Researcher: The target is bacterial DNA polymerase beta, possibly just one domain of it: MKEFDTTNNKILDELVRRILKVVKPKRLILFGSAARGEMNSESDLDILVVMPDGIHRRRTAQTIYRSLTGLGMAKDIIVVTETDVKEHGANTSLVLYPALREGKELYYATG

The starting minibinder is: QSLDEIDRELLEILKKKKGVEFIKGGSFPDFELKNPTEKEAKEILRIIREFARKKGVSNYYVQDFQKNFPSKYRELFKRRQ

Here is the predicted structure of the unmutated complex.
């Protein structure tokens, strides 16, 4: 059914637009059930935000959450840095691993 | 009170808990849980939630700690209070 996919695309486009207005990420990655096409009414949009080094991860997450007020979907924002990806991206016990391996790129900075 | 100061206070509390390793100079995570049982993970999450409530920070502050836990325990964060 493509109607759900079309709705998700509009929500994801708006999510990306709002995030880019308030922070400058290197990558935005959709993961979890939405990335696997398994969304239901109880599911969150799981977003991994890869930022440049030097930012405060929890403050950045708060800024992003504030920008997403009223989006109409539950969302789960996890902020990491480029060094986090390098140092921990292969740790199979952490959420970072499946997010990087199985996630769908919503945004990638070309720089 | 700045978020940096709030984080520092929480990490001081967590330093006292068995199985929590504070990562000096690391960029991620601020701490690790060393092979925790579900009971141990629940206890650490309970401490984080109570601290956040007492400080008046949003639940989104708590949600960011998912990256500090083994991924198999993510469902603990999905059970809203």
């Amino acid at each position: 059914m493509k109607e759900f996919d079309t709705t998700n695309n509009k929500i994801l486009d708006e999510l990306v637009r709002r995030i880019l207005k308030v922070v400058k990420p290197k990558r935005l990655i959709l993961f979890g059930s939405a990335a696997r096409g398994e969304m239901n009414s109880e599911s969150d949009l799981d977003i991994l935000v890869v930022m440049p080094d030097g930012i405060h991860r929890r403050r950045t997450a708060q800024t992003i959450y504030r920008s997403l007020t009223g989006l109409g979907m539950a969302k789960d924002i996890i902020v990491v840095t480029e060094t986090d990806v390098k140092e921990h991206g292969a740790n199979t016990s952490l959420v970072l691993y499946p997010a990087l391996r199985e996630g769908k790129e919503l945004y990638y900075a070309t720089g | 009170q700045s978020l940096d100061e709030i984080d520092r206070e929480l990490l001081e509390i967590l330093k006292k808990k068995k199985g929590v390793e504070f990562i000096k100079g690391g960029s991620f995570p601020d701490f690790e849980l060393k092979n925790p049982t579900e009971k141990e993970a629940k206890e650490i999450l309970r401490i984080i939630r109570e601290f956040a409530r007492k400080k008046g920070v949003s639940n989104y502050y708590v949600q960011d700690f998912q990256k500090n836990f083994p991924s198999k325990y993510r469902e603990l964060f999905k059970r809203r209070q």

Modeller: Every structure and outcome here is computed; none comes from measurement.

Researcher: Do the binder mutations Y60K and F69M do anything to binding at all?

Modeller: Yes, they are predicted to weaken it greatly, and the variant has no reliable placement on the target. In the starting design, Tyr60 in helix 3 rests against the target's Tyr65, while Phe69, in a loop, grazes the target's Ser93 and Leu94. Both rings go at once, so neither loss can be singled out.

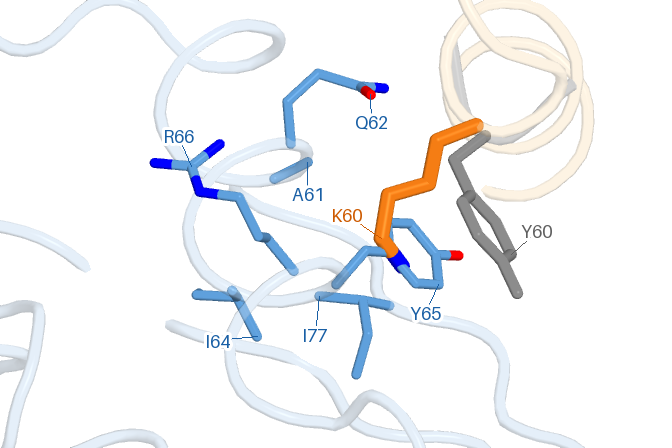
Y60K overlaid on the earlier pose near target Gln62 and Tyr65, with the old side chain gray, the new one orange and target residues blue. Each close-up shows one of several predicted models, with close polar atoms joined by dashes; the text goes by what most predictions agree on, which may be fewer bonds.

Researcher: How do S27D and F69Y affect the thermodynamic favourability of binding?

Modeller: Predicted favourability drops sharply, with no convincing complex. The binder's loop residue Ser27 hydrogen-bonds to the target's Arg57 and Asp84. An aspartate might repel Asp84, though the hydroxyl added at position 69 could also matter.

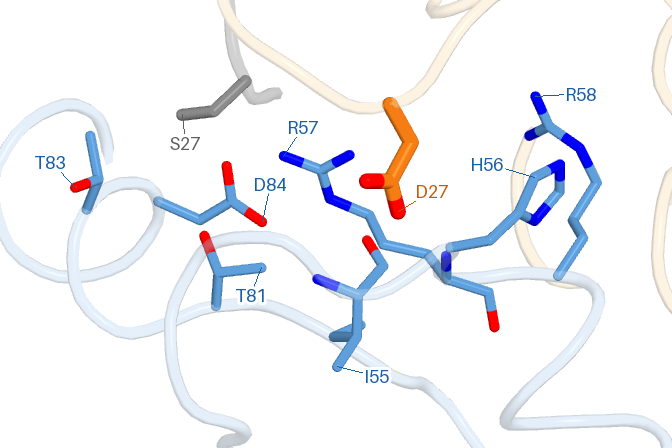
S27D overlaid on the earlier pose, near target Arg57 and Asp84.

Researcher: Could D64R with R74F weaken the interaction?

Modeller: Yes, it likely weakens it severely, leaving the binding geometry uncertain. The binder's Asp64, in helix 3, forms a salt bridge with the target's Arg58, and its loop residue Arg74 pairs with the target's Asp46 and Asp76. Reversing one charge and removing the other plausibly spoils both pairings.

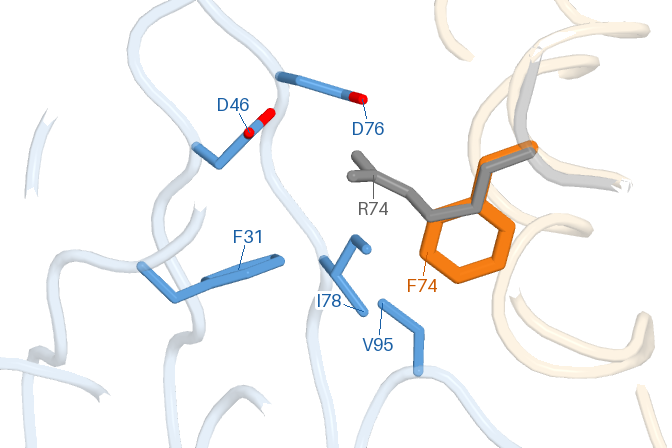
R74F overlaid on the earlier pose, near target Asp46, Asp76 and Val95.

Researcher: Should I expect F28E and D64Q to leave binding intact, or change it?

Modeller: Expect a change for the better, making this variant the running best. In the binder's loop, Phe28 lay against the target's Val80, Asp84, His88 and Leu94. Glu28 instead sits by target His56 and Arg57, with a salt bridge and a backbone hydrogen bond to the arginine. The binder's Gln64 gives up the salt bridge to target Arg58 but stays against it, touches Ala61 and hydrogen-bonds to the Ile77 backbone.

The binder's Ser27 and Pro29 also gain hydrogen bonds along the target's stretch from Ile55 to Arg58. The loop seems to resettle against a positive patch, though the credit belongs to the pair.

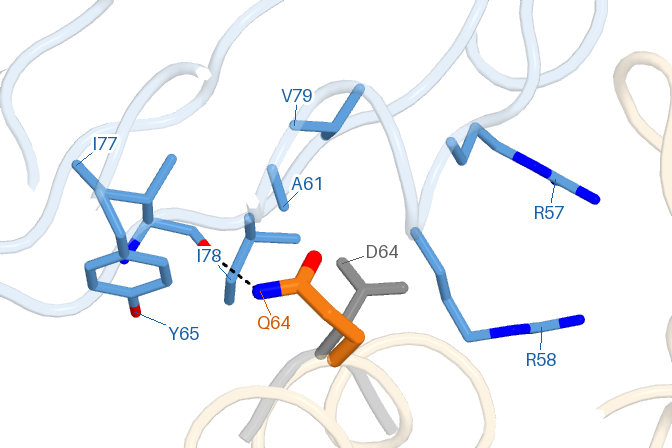
D64Q among target Arg58, Ala61 and Ile77.

Researcher: Do E32L and Q64M make the association less stable?

Modeller: Yes, much less stable in the prediction, which finds no dependable arrangement. The binder's Glu32, in strand 2, only brushes the target's His88. Gln64 is more engaged, and methionine lacks the amide for its hydrogen bond to the target's Ile77 backbone. That is a possible cause, but this variant cannot separate the mutations.

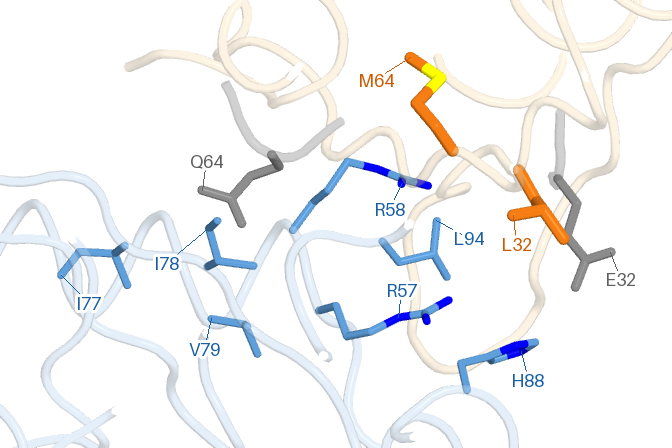
Q64M and E32L overlaid on the earlier pose, near target Ile77, His88 and Leu94.

Researcher: Does G26E do anything to binding?

Modeller: Not really; it is predicted to be neutral, so Gly26 stays. That binder loop residue hardly reaches the target. Glu26 touches and hydrogen-bonds to target Thr81, but also approaches the negative Asp53 and Asp84, while the binder's Ser27 rearranges its hydrogen bonds. Repulsion may cancel the gain.

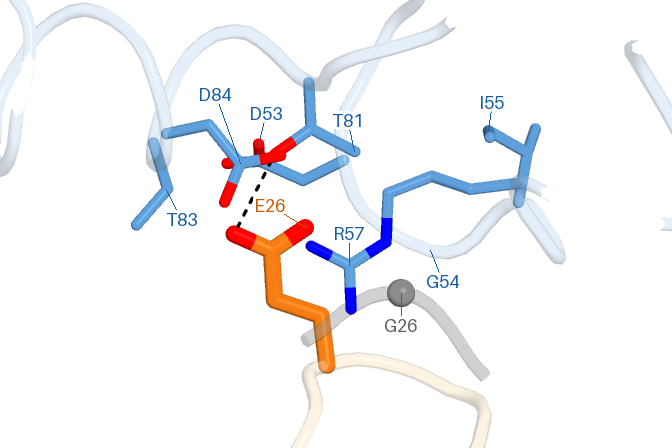
G26E near target Asp53, Thr81 and Asp84.

Researcher: What happens to the favourability of binding with D7I and Y61E?

Modeller: It is computed to go down. In the binder's helix 1, Asp7 hydrogen-bonds to the target's His56 and pairs with Arg58, whereas Ile7 merely leans on Arg58. In helix 3, Glu61 replaces the tyrosine's contact with that arginine by a salt bridge, and hydrogen-bonds to target Gln62. The binder's Leu3 also loses contact with target His56 and Arg59. Apparently the new polar contacts don't repay the losses.

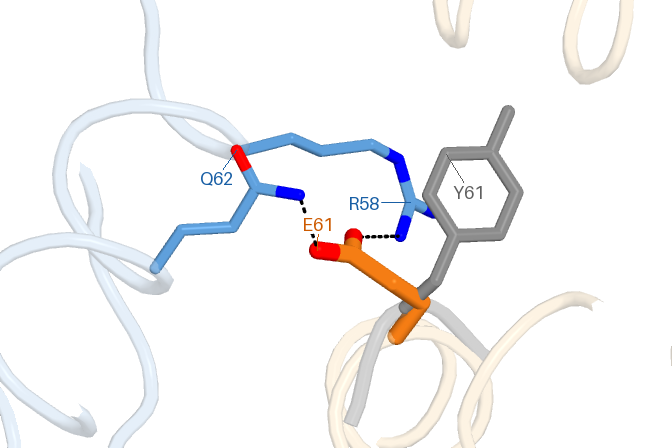
Y61E beside target Arg58 and Gln62.

Researcher: Could Y61F and F65I weaken the interaction?

Modeller: Yes, probably by a lot, and the binder's position becomes uncertain. Its Tyr61 and Phe65, both in helix 3, lie against the target's Arg58. Aromatic faces suit arginine's flat, charged end, so losing the ring at 65 may hurt. The missing hydroxyl at 61 could contribute too.

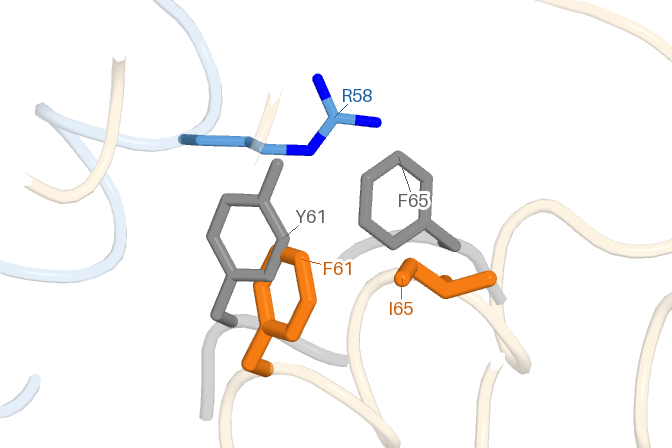
Y61F and F65I beside target Arg58.

Researcher: Would L3H leave binding intact, or change it?

Modeller: It should leave it about intact, and the running best stays. Leu3, in the binder's helix 1, touches the target's His56, Arg58 and Arg59; histidine keeps only the arginines. The binder's Asp4 loses its salt bridge to target Arg59, while its Tyr60 gains contact with target Ala61 and Gln62. These shifts seem to balance.

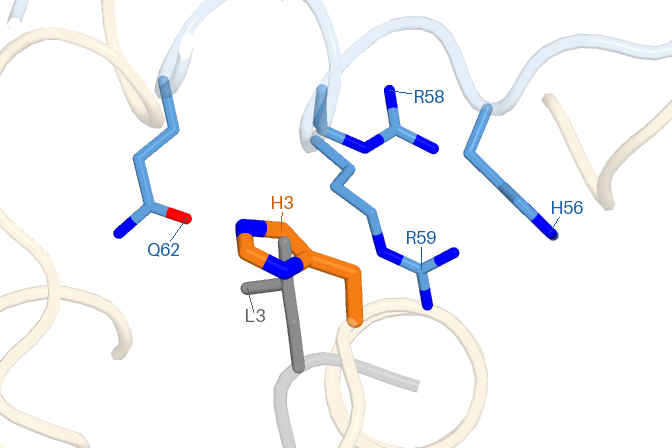
L3H near target His56, Arg58 and Arg59.

Researcher: Do E28Y and R74I destabilise the association?

Modeller: Yes, the predicted association is far less stable, with no trustworthy docking. Tyrosine cannot keep the salt bridge from the binder's Glu28 to target Arg57, and isoleucine cannot pair with target Asp46 and Asp76 as Arg74 does. Either loss could be responsible.

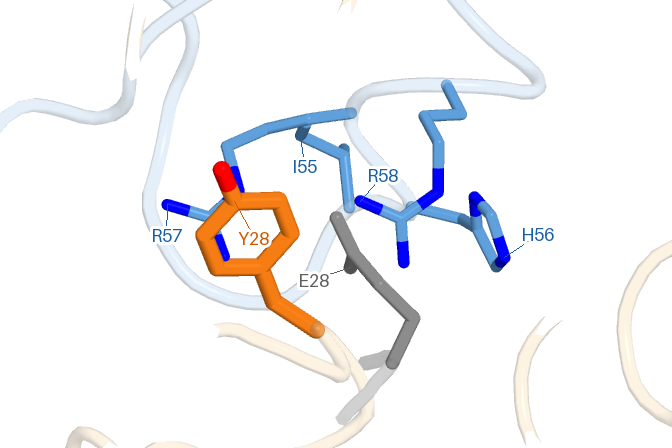
E28Y overlaid on the earlier pose, near target His56 and Arg57.

Researcher: Do S27G and D30P have any effect on binding?

Modeller: Yes, modelled binding is far weaker and the complex is poorly defined. The binder's Ser27 hydrogen-bonds to the backbone of target Ile55 and His56, and its Asp30, in strand 2, pairs with target Arg57 and Arg58. Proline removes that charge and may distort the strand, while glycine could loosen the loop.

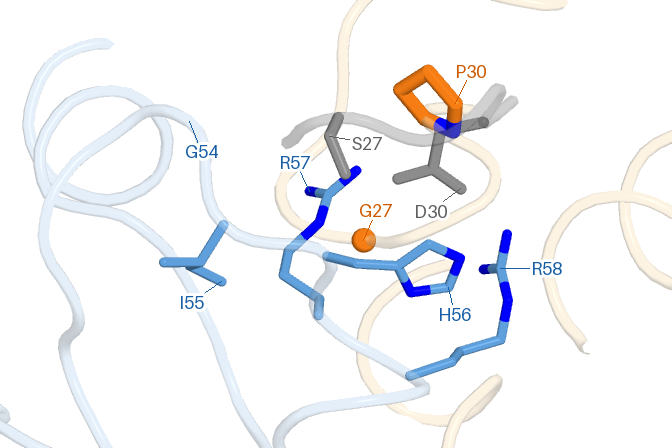
S27G and D30P overlaid on the earlier pose, near target Ile55, Arg57 and Arg58.

Researcher: How is the favourability of binding affected by D7S and E32D?

Modeller: It falls steeply in the prediction, and no clear binding mode emerges. Serine cannot reproduce the salt bridge from the binder's Asp7 to target Arg58. Since Glu32 scarcely meets target His88, I suspect position 7, although aspartate at 32 is also a poor strand former.

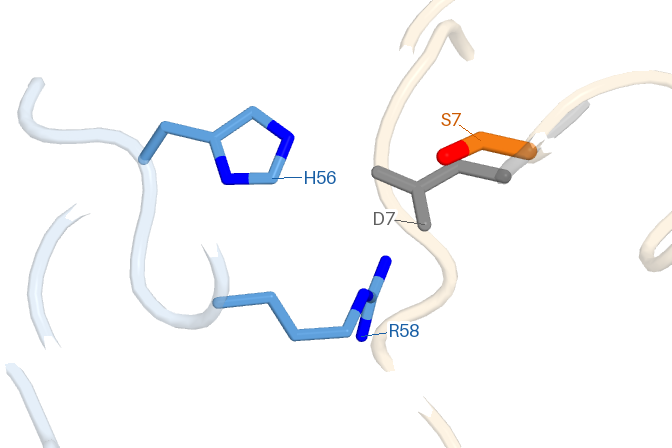
D7S overlaid on the earlier pose, near target His56 and Arg58.

Researcher: Could D30E with P70Y weaken the interaction?

Modeller: Yes, it likely weakens it greatly, leaving the fit unresolved. Glutamate keeps the charge of the binder's Asp30 but lengthens its reach beside target Arg57 and Arg58. The binder's Pro70 only skims target Ser93 and Leu94, though its rigidity may shape its loop. The contacts alone don't explain so large a drop.

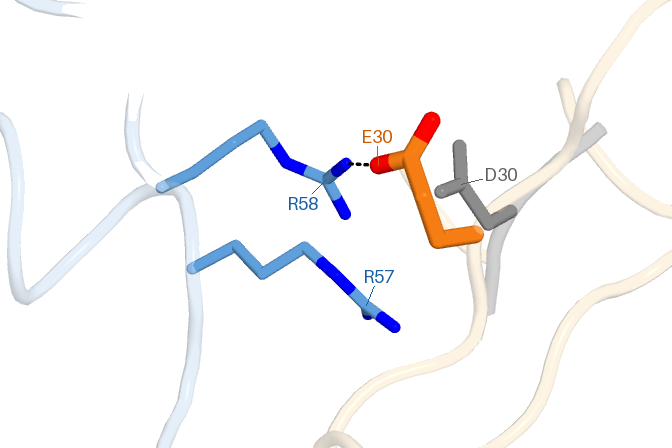
D30E beside target Arg57 and Arg58.

Researcher: Should I expect Y60R and R74Q to preserve binding, or change it?

Modeller: Expect a change for the worse. The binder's Arg60 still rests on target Tyr65, as the tyrosine did. Gln74 keeps contact with target Val95 but loses the salt bridges to Asp46 and Asp76, and new hydrogen bonds from the binder's Ser71 to the target backbone apparently don't compensate. Every variant lacking Arg74 fares worse, suggesting its charge matters, though each carries another mutation.

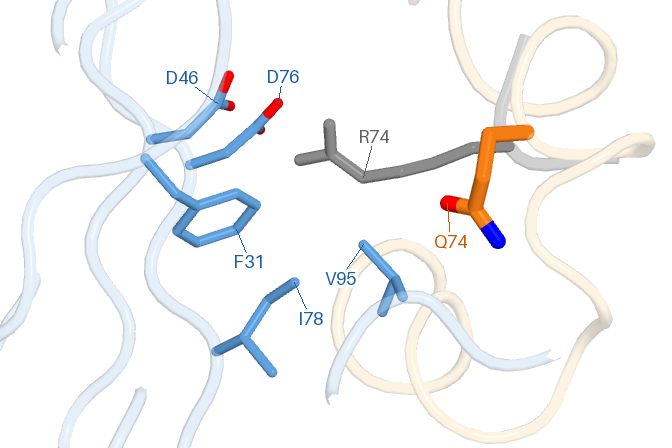
R74Q near target Asp46, Asp76 and Val95.

Researcher: Does E32L by itself make the association less stable?

Modeller: No, it is predicted to become more stable, and this is the new running best. Where the binder's Glu32 just brushed target His88, leucine nestles against both His88 and Leu94, which probably suit a nonpolar partner. This also points to Q64M as the trouble in the earlier pairing with E32L.

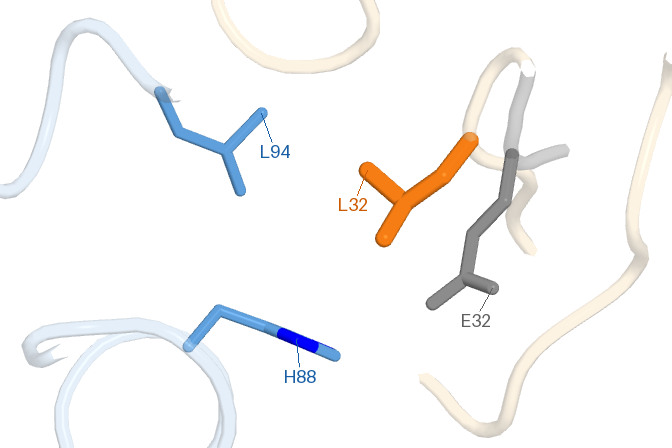
E32L beside target His88 and Leu94.

Researcher: Do D30E and Q66Y do anything to binding?

Modeller: Yes, they are expected to weaken it. In the running best, the binder's Asp30 pairs with target Arg57; Glu30 pairs with Arg58 instead. In helix 3, Gln66 hydrogen-bonds to target Asp76, whereas Tyr66 lies against Ile78 and Val95. Either the switched arginine or the lost hydrogen bond may outweigh the added nonpolar contact.

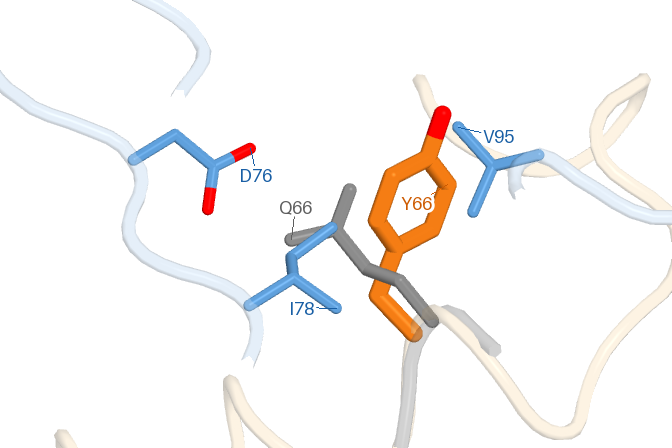
Q66Y near target Asp76, Ile78 and Val95.

Researcher: How do D4E and L32W affect the favourability of binding?

Modeller: The computed favourability goes down. In the binder's helix 1, Glu4 keeps Asp4's salt bridge to target Arg59, but touches His56 without the hydrogen bond. The binder's Trp32 retains leucine's contacts with target His88 and Leu94 and adds a hydrogen bond to His88. The contacts give no clear reason for the decline, though tryptophan may be too bulky.

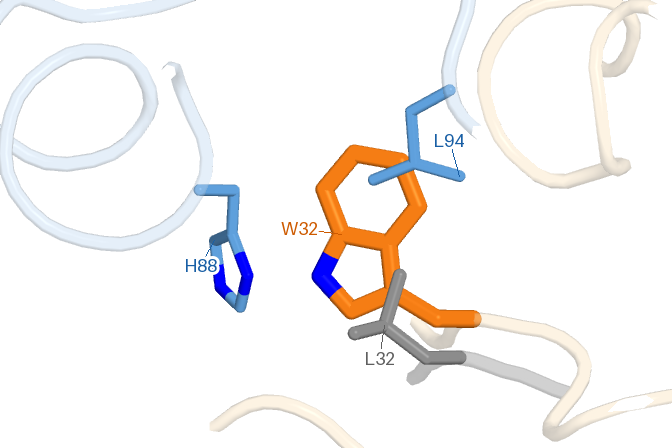
L32W beside target His88 and Leu94.

Researcher: Could S27G with K67F weaken the interaction?

Modeller: Unlikely; it should strengthen it, and this variant becomes the running best. The binder's Lys67, in helix 3, touched target Ile78 and Arg57, bringing like charges together. Phe67 lies against target Val80 and Asp84 instead. The binder's Ser27 by now only grazes target Gly54 and Ile55, and Gly27 makes no lasting contact. The binder's Asp4 and Asp7 settle against target His56, though Asp4 loses its hydrogen bond there. Relieved repulsion and a better nonpolar fit are plausible reasons, but neither mutation is tested alone.

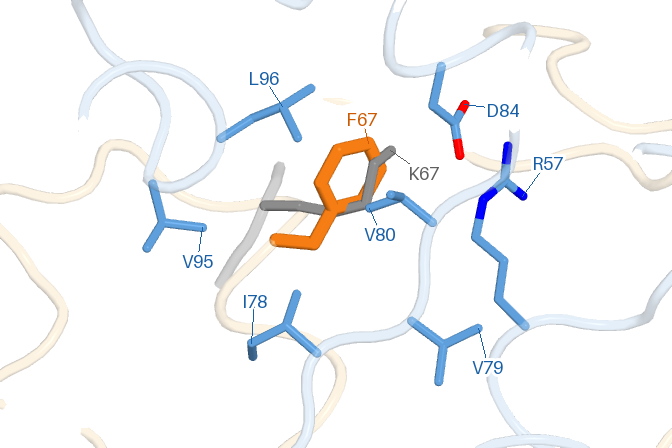
K67F among target Arg57, Val80 and Asp84.

Researcher: Which design is best overall, and what does this target want from a binder?

Modeller: That last variant, carrying S27G, F28E, E32L, D64Q and K67F. Its predicted binding is far better than the starting design's, with a confidently modelled interface: QSLDEIDRELLEILKKKKGVEFIKGGGEPDFLLKNPTEKEAKEILRIIREFARKKGVSNYYVQQFQFNFPSKYRELFKRRQ

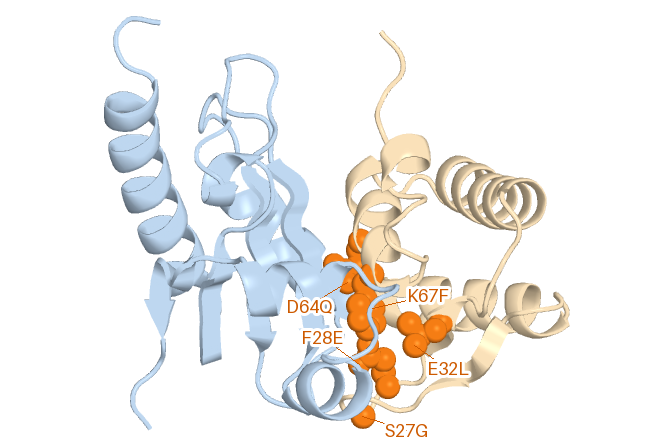
The final complex, with the target pale blue, the binder pale orange and side chains that differ from the start as orange spheres.

Modeller: The predictions favour acidic binder residues facing the target's stretch from His56 to Arg59: Asp4 for Arg59, Asp7 for Arg58, Glu28 for Arg57, and Asp30 for Arg57 and Arg58. They also favour Tyr61 and Phe65 against target Arg58, and a polar Gln64 that reaches the target's backbone, at Val79 in the final model. The target's acidic patch calls for binder Arg74 opposite Asp46 and Asp76, with Gln66 hydrogen-bonding to Asp76. Nonpolar side chains suit binder position 32, with leucine against target His88 and Leu94, and position 67, with phenylalanine against target Val80.

The predictions argue against positive charge near the target's arginines, removing the charges at binder positions 7 and 74, methionine at 64, and lengthening Asp30. Most of these lessons come from paired mutations, so they remain inferences; only Leu32 shows a predicted gain on its own.